Designing a minibinder against a TetR family regulator

The site on this target, a TetR family transcriptional regulator from Bacillaceae, poses a problem of mixed chemistry. Its helices present hydrophobic side chains that favor burial right beside acidic and polar groups that are costly to take out of water. The 84-residue minibinder has to cover the first kind while accommodating the second, using two helices and nearby loops.

Target sequence: MARQKKFTTDELFQMTRRLLLDHGYEGFSFSVLATRLDVSRGTIYKYFENKEDLVTEYMLYEMNKYLEELKGIHQYELFEDQLDFLLDLMFRDQELLQVIEMGQKIPIQESDRAKLNHEKIETLHIDMYQNLADMIKLGKEQGKVREEIPDSLVLGFIFQSITIPNHFGVPPHEWVRSIKDVIRHGMFKELN

Starting binder: FWPEFFKRVAEKIKESGGNLSEDEIYNILREVYKELVKELGEPESPSPFEMLDQYFYLEEQLSPEQFEVLLAALREFFKNRHNL

The predicted pose of the binder on its target:
């Protein structure tokens, strides 16, 4: 008789994400995770030998999910629609940058599973580059992006925009809308 | 680590005249990686977002044909980095 599963993969990863964001990688433990999922540590150890295996598998899951969603950018023929798609994707999950940065700091350990997961994560940035380069190329071909602006600078403005801190308590939806407006239209009125 | 890695890789490809095979570029990747590990130690994994600037930089430094061959070699390099 198959035992009832104590948690779904999604429940495991959602809690893993929460604990990583709250405590960092060093503060993440299977003891705290098991308590939050209302299972024993032994239940978690059935699936993962150590926290490196779980956390690198979680990071790979997030990066694959992001990349698959990013591929949807190609359904749009116009640059401005592709840009709107990218901006919506980036702002839907603003914690993703924190998760990605945390993944950089995971120690390379002797676990073959964690090493393999790191390698897979590392190849995904090439695919991400190719999708974004296609968008910028389209924007220049359509006359929507000035030819003299380097591709990396265009993309730099887009990605750096989500790191701008909201120190003055602007309502989150207004903050995001304003950043999108600046990216699309600039921030200054008629200058000479 | 990674900005210096790609800087050296681009320099070696350009010194060659810029018509290298995927295998030749892969060997350059391994050579530069081993050199930098000796100098700086093992690197942390690169962030995908941090690496975007490096790829656009490399695209500017290399012919379109050589850049595409470089990307193919990089996929193999990252797949096997822990075995170097």

All structures here are computed, and every reported effect rests on how a predicted interface is rated rather than on a measurement. Each candidate makes substitutions in the binder and is compared with the best design so far.

1. Y55I+H82Y changes a helix and a loop. Binder Tyr55 lies against target His125, Ile126 and Tyr129 and hydrogen-bonds to His125, while binder His82 touches target Lys115 and hydrogen-bonds to Glu119. The pair is predicted to destabilize the complex and is dropped. Ile55 no longer reaches His125, and Tyr82 adds contact with target His118 but keeps only the backbone bond to Glu119. Either loss could matter.

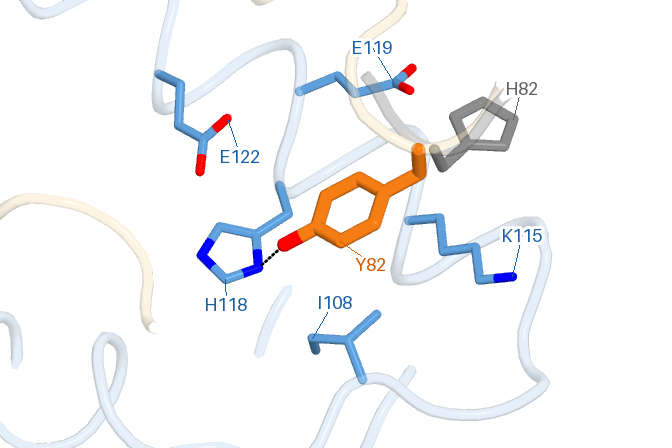
H82Y near target Lys115, His118 and Glu119, with the old side chain gray, the new one orange and target residues blue. Each close-up shows one of several predicted models, with close polar atoms joined by dashes; the text goes by what most predictions agree on, which may be fewer bonds.

2. E59Q+H82Y combines the same loop substitution with a change at binder Glu59, which hydrogen-bonds to target Tyr129 and sits near the like charge of Asp151. This candidate is predicted to destabilize the complex, though with some doubt, and the starting design stays. Gln59 keeps the hydrogen bond without the charge, and Tyr82 behaves as before. Removing an apparent repulsion is not enough in this pairing.

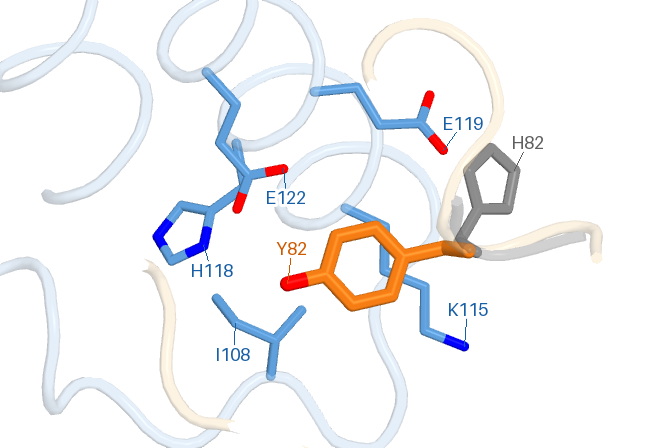
H82Y among target Ile108, Lys115, His118, Glu119 and Glu122.

3. F67Q+L74I alters the binder's fourth helix, where Phe67 rests on target Tyr129 and Leu74 only grazes Ile126. A large destabilization is predicted, and the pair is discarded. The model finds no reliable binding arrangement, so new contacts cannot be read. Losing an aromatic partner for Tyr129, or putting a beta-branched residue into the helix, might be responsible.

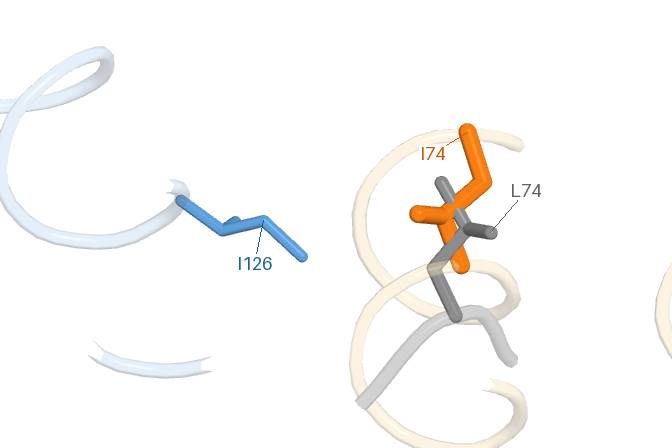
L74I beside target Ile126.

4. S45Y+F56W enlarges two side chains. Binder Ser45, in a loop, hydrogen-bonds to target His118 and Glu122, and binder Phe56 nestles among target Tyr129, Ala133, Asp151, Ser152 and Leu155. The substitutions are predicted to destabilize the complex and are not kept. Tyr45 touches His118 but makes neither hydrogen bond, and Trp56 loses Ala133. One or both rings may be too bulky for the space.

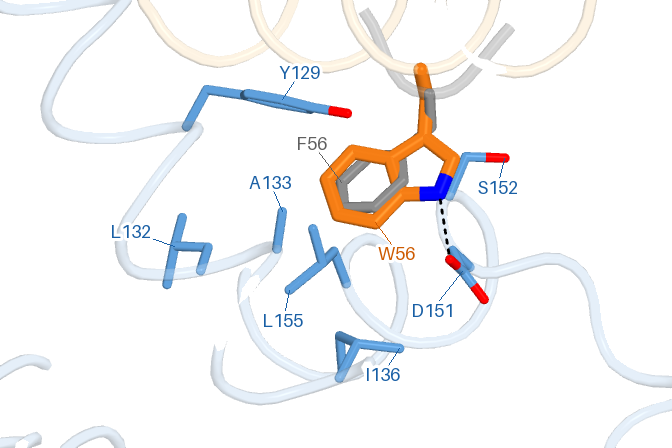
F56W with target Tyr129, Ala133, Asp151, Ser152 and Leu155.

5. Y57W+H82Y involves binder Tyr57, a third-helix residue with no lasting target contact, and His82, which sits on target Lys115 and Glu119. Together they are predicted to stabilize the complex, and this becomes the best design so far. Trp57 also stays off the target, while Tyr82 spans target Ile108, Lys115, His118 and Glu119. Binder Tyr55 loses its hydrogen bond to target His125, so that bond seems dispensable. The wider aromatic coverage may help, or Trp57 may act through the binder's fold, but neither is tested alone.

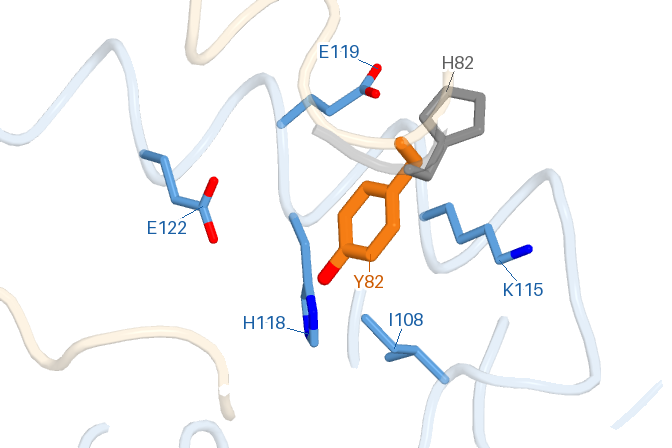
H82Y shown with target Ile108, Lys115, His118 and Glu119.

6. M51L+L71F exchanges hydrophobic residues on both contacting helices. Binder Met51 leans on target His125, and binder Leu71 on target Tyr129 and Gln130. The pair is predicted to destabilize the complex severely and is set aside. No trustworthy docked structure emerges. A branched leucine or a larger phenylalanine may fit poorly, but there are no contacts to check this against.

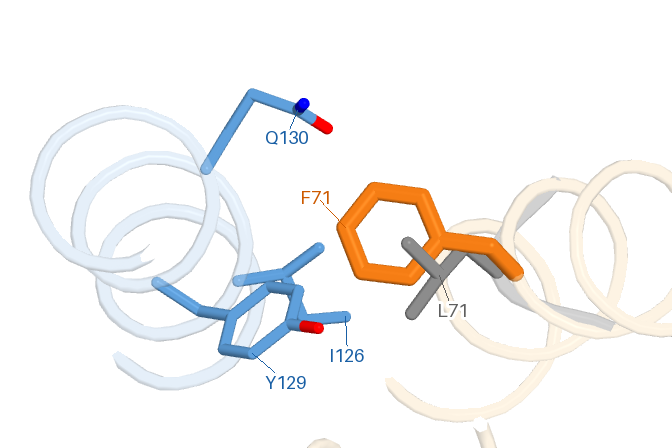
L71F near target Ile126, Tyr129 and Gln130.

7. L52Y+F78M replaces binder Leu52, which packs against target Tyr129, Leu132 and Phe159, and binder Phe78, which covers target Glu122. Destabilization is predicted, so neither is carried forward. Met78 still touches Glu122. Tyr52 hydrogen-bonds to target His125 and meets Tyr129 and Leu155, but gives up Leu132 and Phe159. A large, polar-tipped ring may suit this hydrophobic patch poorly, though Met78 could share the cost.

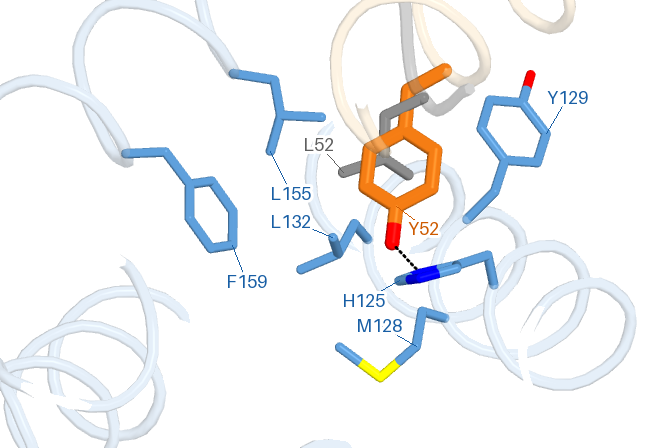
L52Y among target His125, Tyr129, Leu132, Leu155 and Phe159.

8. R75L acts on a fourth-helix arginine that lies along target Ile126, forms a salt bridge with Asp127 and hydrogen-bonds to Gln130. On its own, it is predicted to destabilize the complex greatly, and Arg75 stays. Leu75 touches target Thr123 and Ile126 but can make neither polar interaction. Hydrophobic contact apparently cannot replace a charged group that reaches both Asp127 and Gln130.

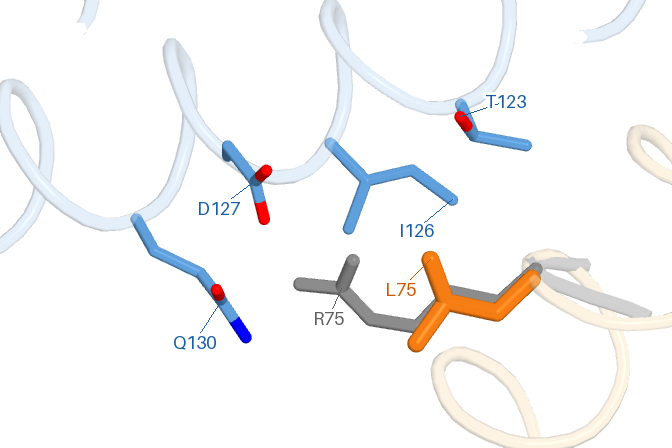
R75L facing target Thr123, Ile126, Asp127 and Gln130.

9. L52V shortens the binder leucine that contacts target Tyr129, Leu132 and Phe159. The smaller residue is predicted to stabilize the complex and joins the best design so far. Val52 keeps Tyr129 and Phe159 and exchanges Leu132 for Met128, while binder Phe56 gains target Leu132 and Ser152. A compact hydrophobic side chain probably lets the third helix settle better, in keeping with the result for the candidate carrying tyrosine here.

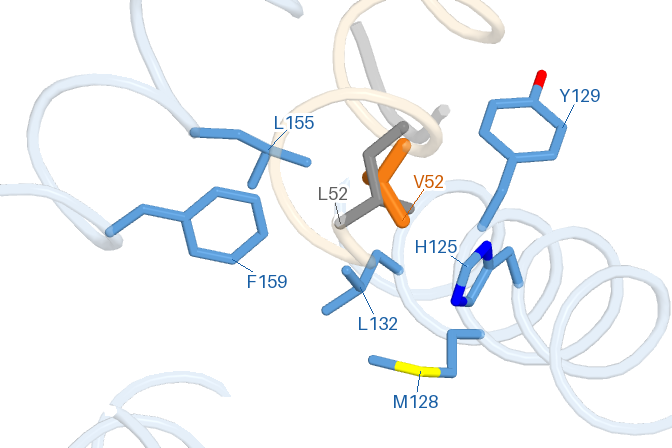
L52V with target Met128, Tyr129, Leu132 and Phe159.

10. E60K reverses the charge of a third-helix residue that only brushes target Pro150, Asp151 and Ser152. Predicted stability is essentially unchanged, and Glu60 is retained. Lys60 forms a salt bridge with target Asp151 but also approaches the positive Lys140, and binder Phe56 loses target Ser152. The gain and the costs may cancel.

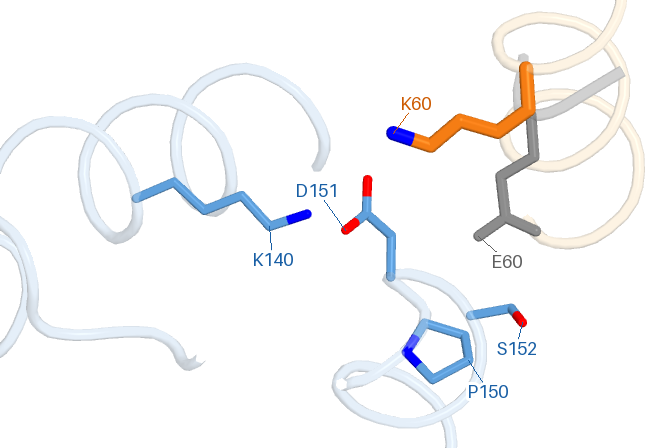
E60K near target Lys140, Pro150, Asp151 and Ser152.

11. R81M changes a binder loop residue that forms a salt bridge with target Glu122 and a backbone hydrogen bond with Glu119. The substitution is predicted to destabilize the complex and is rejected. Met81 keeps the backbone bond and packs against Glu119, but the salt bridge is gone. This acidic stretch appears to prefer a positive partner.

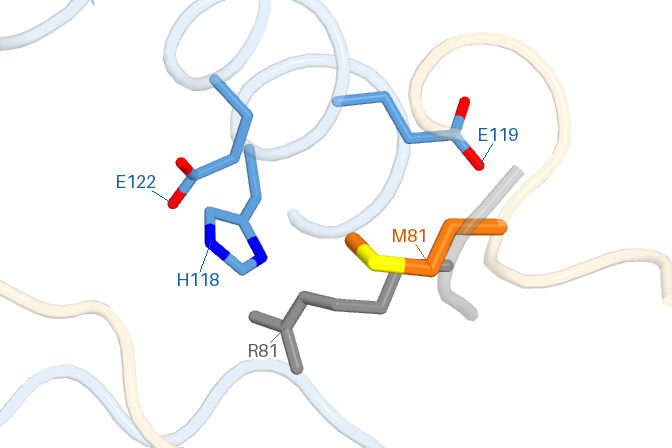
R81M beside target His118, Glu119 and Glu122.

12. F49L+Y55I removes two rings from the third helix. Binder Phe49 contacts target Leu97 and Phe159, and binder Tyr55 covers target His125, Ile126 and Tyr129. The complex is predicted to be strongly destabilized, and both rings stay. Leu49 loses Leu97, and Ile55 again misses His125. The smaller side chains probably leave the surface underfilled, although their shares cannot be separated.

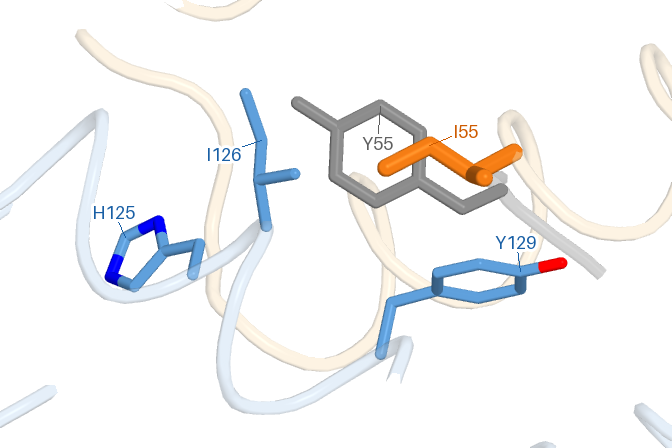
Y55I against target His125, Ile126 and Tyr129.

13. Y55G removes the whole side chain that spans target His125, Ile126 and Tyr129. This single change is predicted to destabilize the complex sharply and is not adopted. Gly55 scarcely reaches Tyr129, and binder Pro48 and Phe56 lose target Met63 and Leu132, respectively. Along with the isoleucine candidates, this suggests that the ring's broad packing matters, though glycine may also weaken the helix.

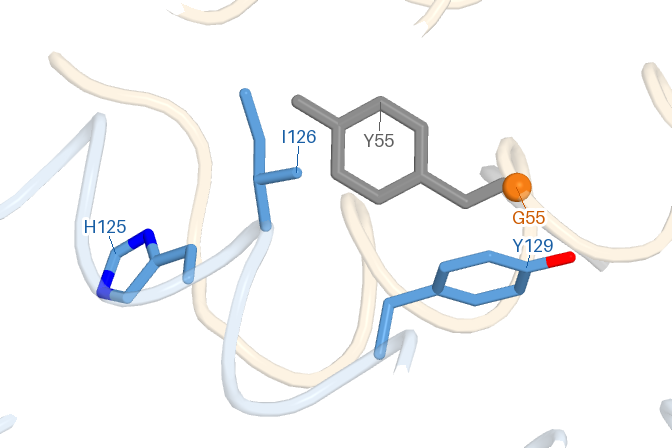
Y55G with target His125, Ile126 and Tyr129.

14. R75K+F78Q changes binder Arg75, the partner of target Ile126, Asp127 and Gln130, and binder Phe78, which lies over target Glu122. The prediction is a large destabilization, so the pair is dropped. Lys75 preserves the Ile126 contact and the salt bridge but, like leucine, misses Gln130, while Gln78 still touches Glu122. Arginine's forked hydrogen-bonding group may matter beyond its charge, but losing the Phe78 ring could also explain the result.

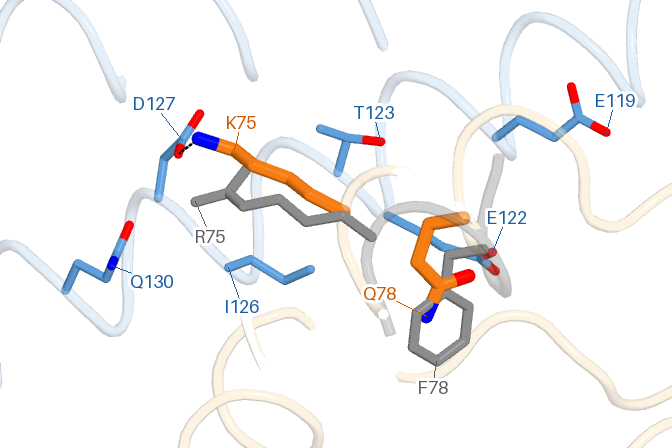
R75K+F78Q near target Glu122, Ile126, Asp127 and Gln130.

15. E59Q+K79H revisits binder Glu59, bonded to target Tyr129 and close to Asp151, and replaces fourth-helix Lys79, which just skims target Glu119 and Thr123. These substitutions are predicted to destabilize the complex considerably and are left behind. Gln59 hydrogen-bonds to both Tyr129 and Asp151, and His79 remains peripheral. The contacts do not explain the loss.

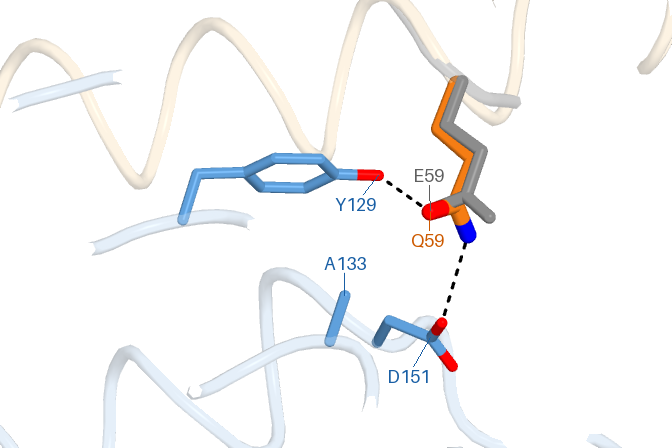
E59Q with target Tyr129, Ala133 and Asp151.

16. S45A+K79S trims two side chains. Binder Ser45 now touches target Gln104 and hydrogen-bonds to His118, while binder Lys79 makes only glancing contact with target Glu119 and Thr123. The pair is predicted to stabilize the complex and is kept. Ala45 retains Gln104 without the hydrogen bond, and Ser79 stays at the margin. No new contact accounts for the gain, and neither substitution can be credited alone.

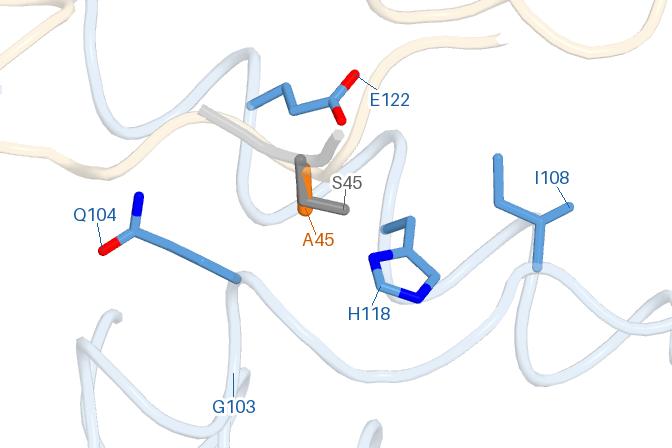
S45A near target Gly103, Gln104, Ile108, His118 and Glu122.

The best design overall is candidate 16, which carries S45A+L52V+Y57W+K79S+H82Y. Its interface is modelled with confidence, and its complex is predicted to be far more stable than the starting one.

Final binder: FWPEFFKRVAEKIKESGGNLSEDEIYNILREVYKELVKELGEPEAPSPFEMVDQYFWLEEQLSPEQFEVLLAALREFFSNRYNL

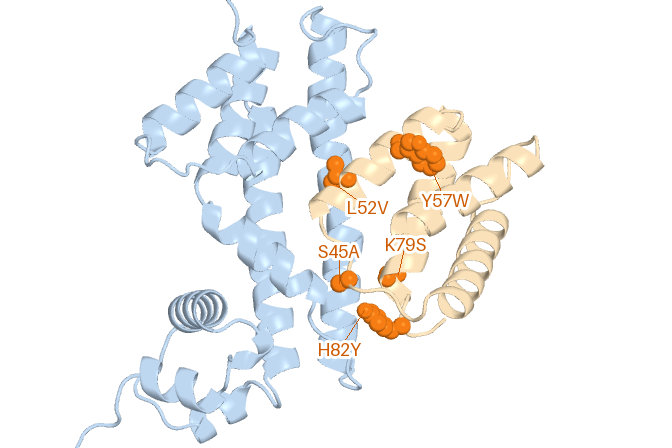
The final complex, with the target pale blue, the binder pale orange and side chains that differ from the start as orange spheres.

For this target, the predictions favor a closely fitted hydrophobic center with positive partners for the acidic helix beside it. The clearest preferences in the binder are a compact valine at 52 against target Met128, Tyr129 and Phe159, a tyrosine at 55 across target His125, Ile126 and Tyr129, and arginines at 75, for target Asp127 and Gln130, and at 81, for target Glu122.

Paired substitutions give less certain support for keeping binder Phe49, Phe56, Phe67 and Phe78 as aromatic contacts, along with Met51, Glu59 and Leu71. The same caution applies to small residues at 45 and 79, tryptophan at 57, and tyrosine at 82 over target Ile108 and His118. The predictions argue against stripping the ring from 55, making either arginine hydrophobic and, more tentatively, adding bulk at 45, 52, 56 or 71. Adjusting charge near target Asp151 brings no predicted benefit in these candidates, even when a new salt bridge or hydrogen bond forms.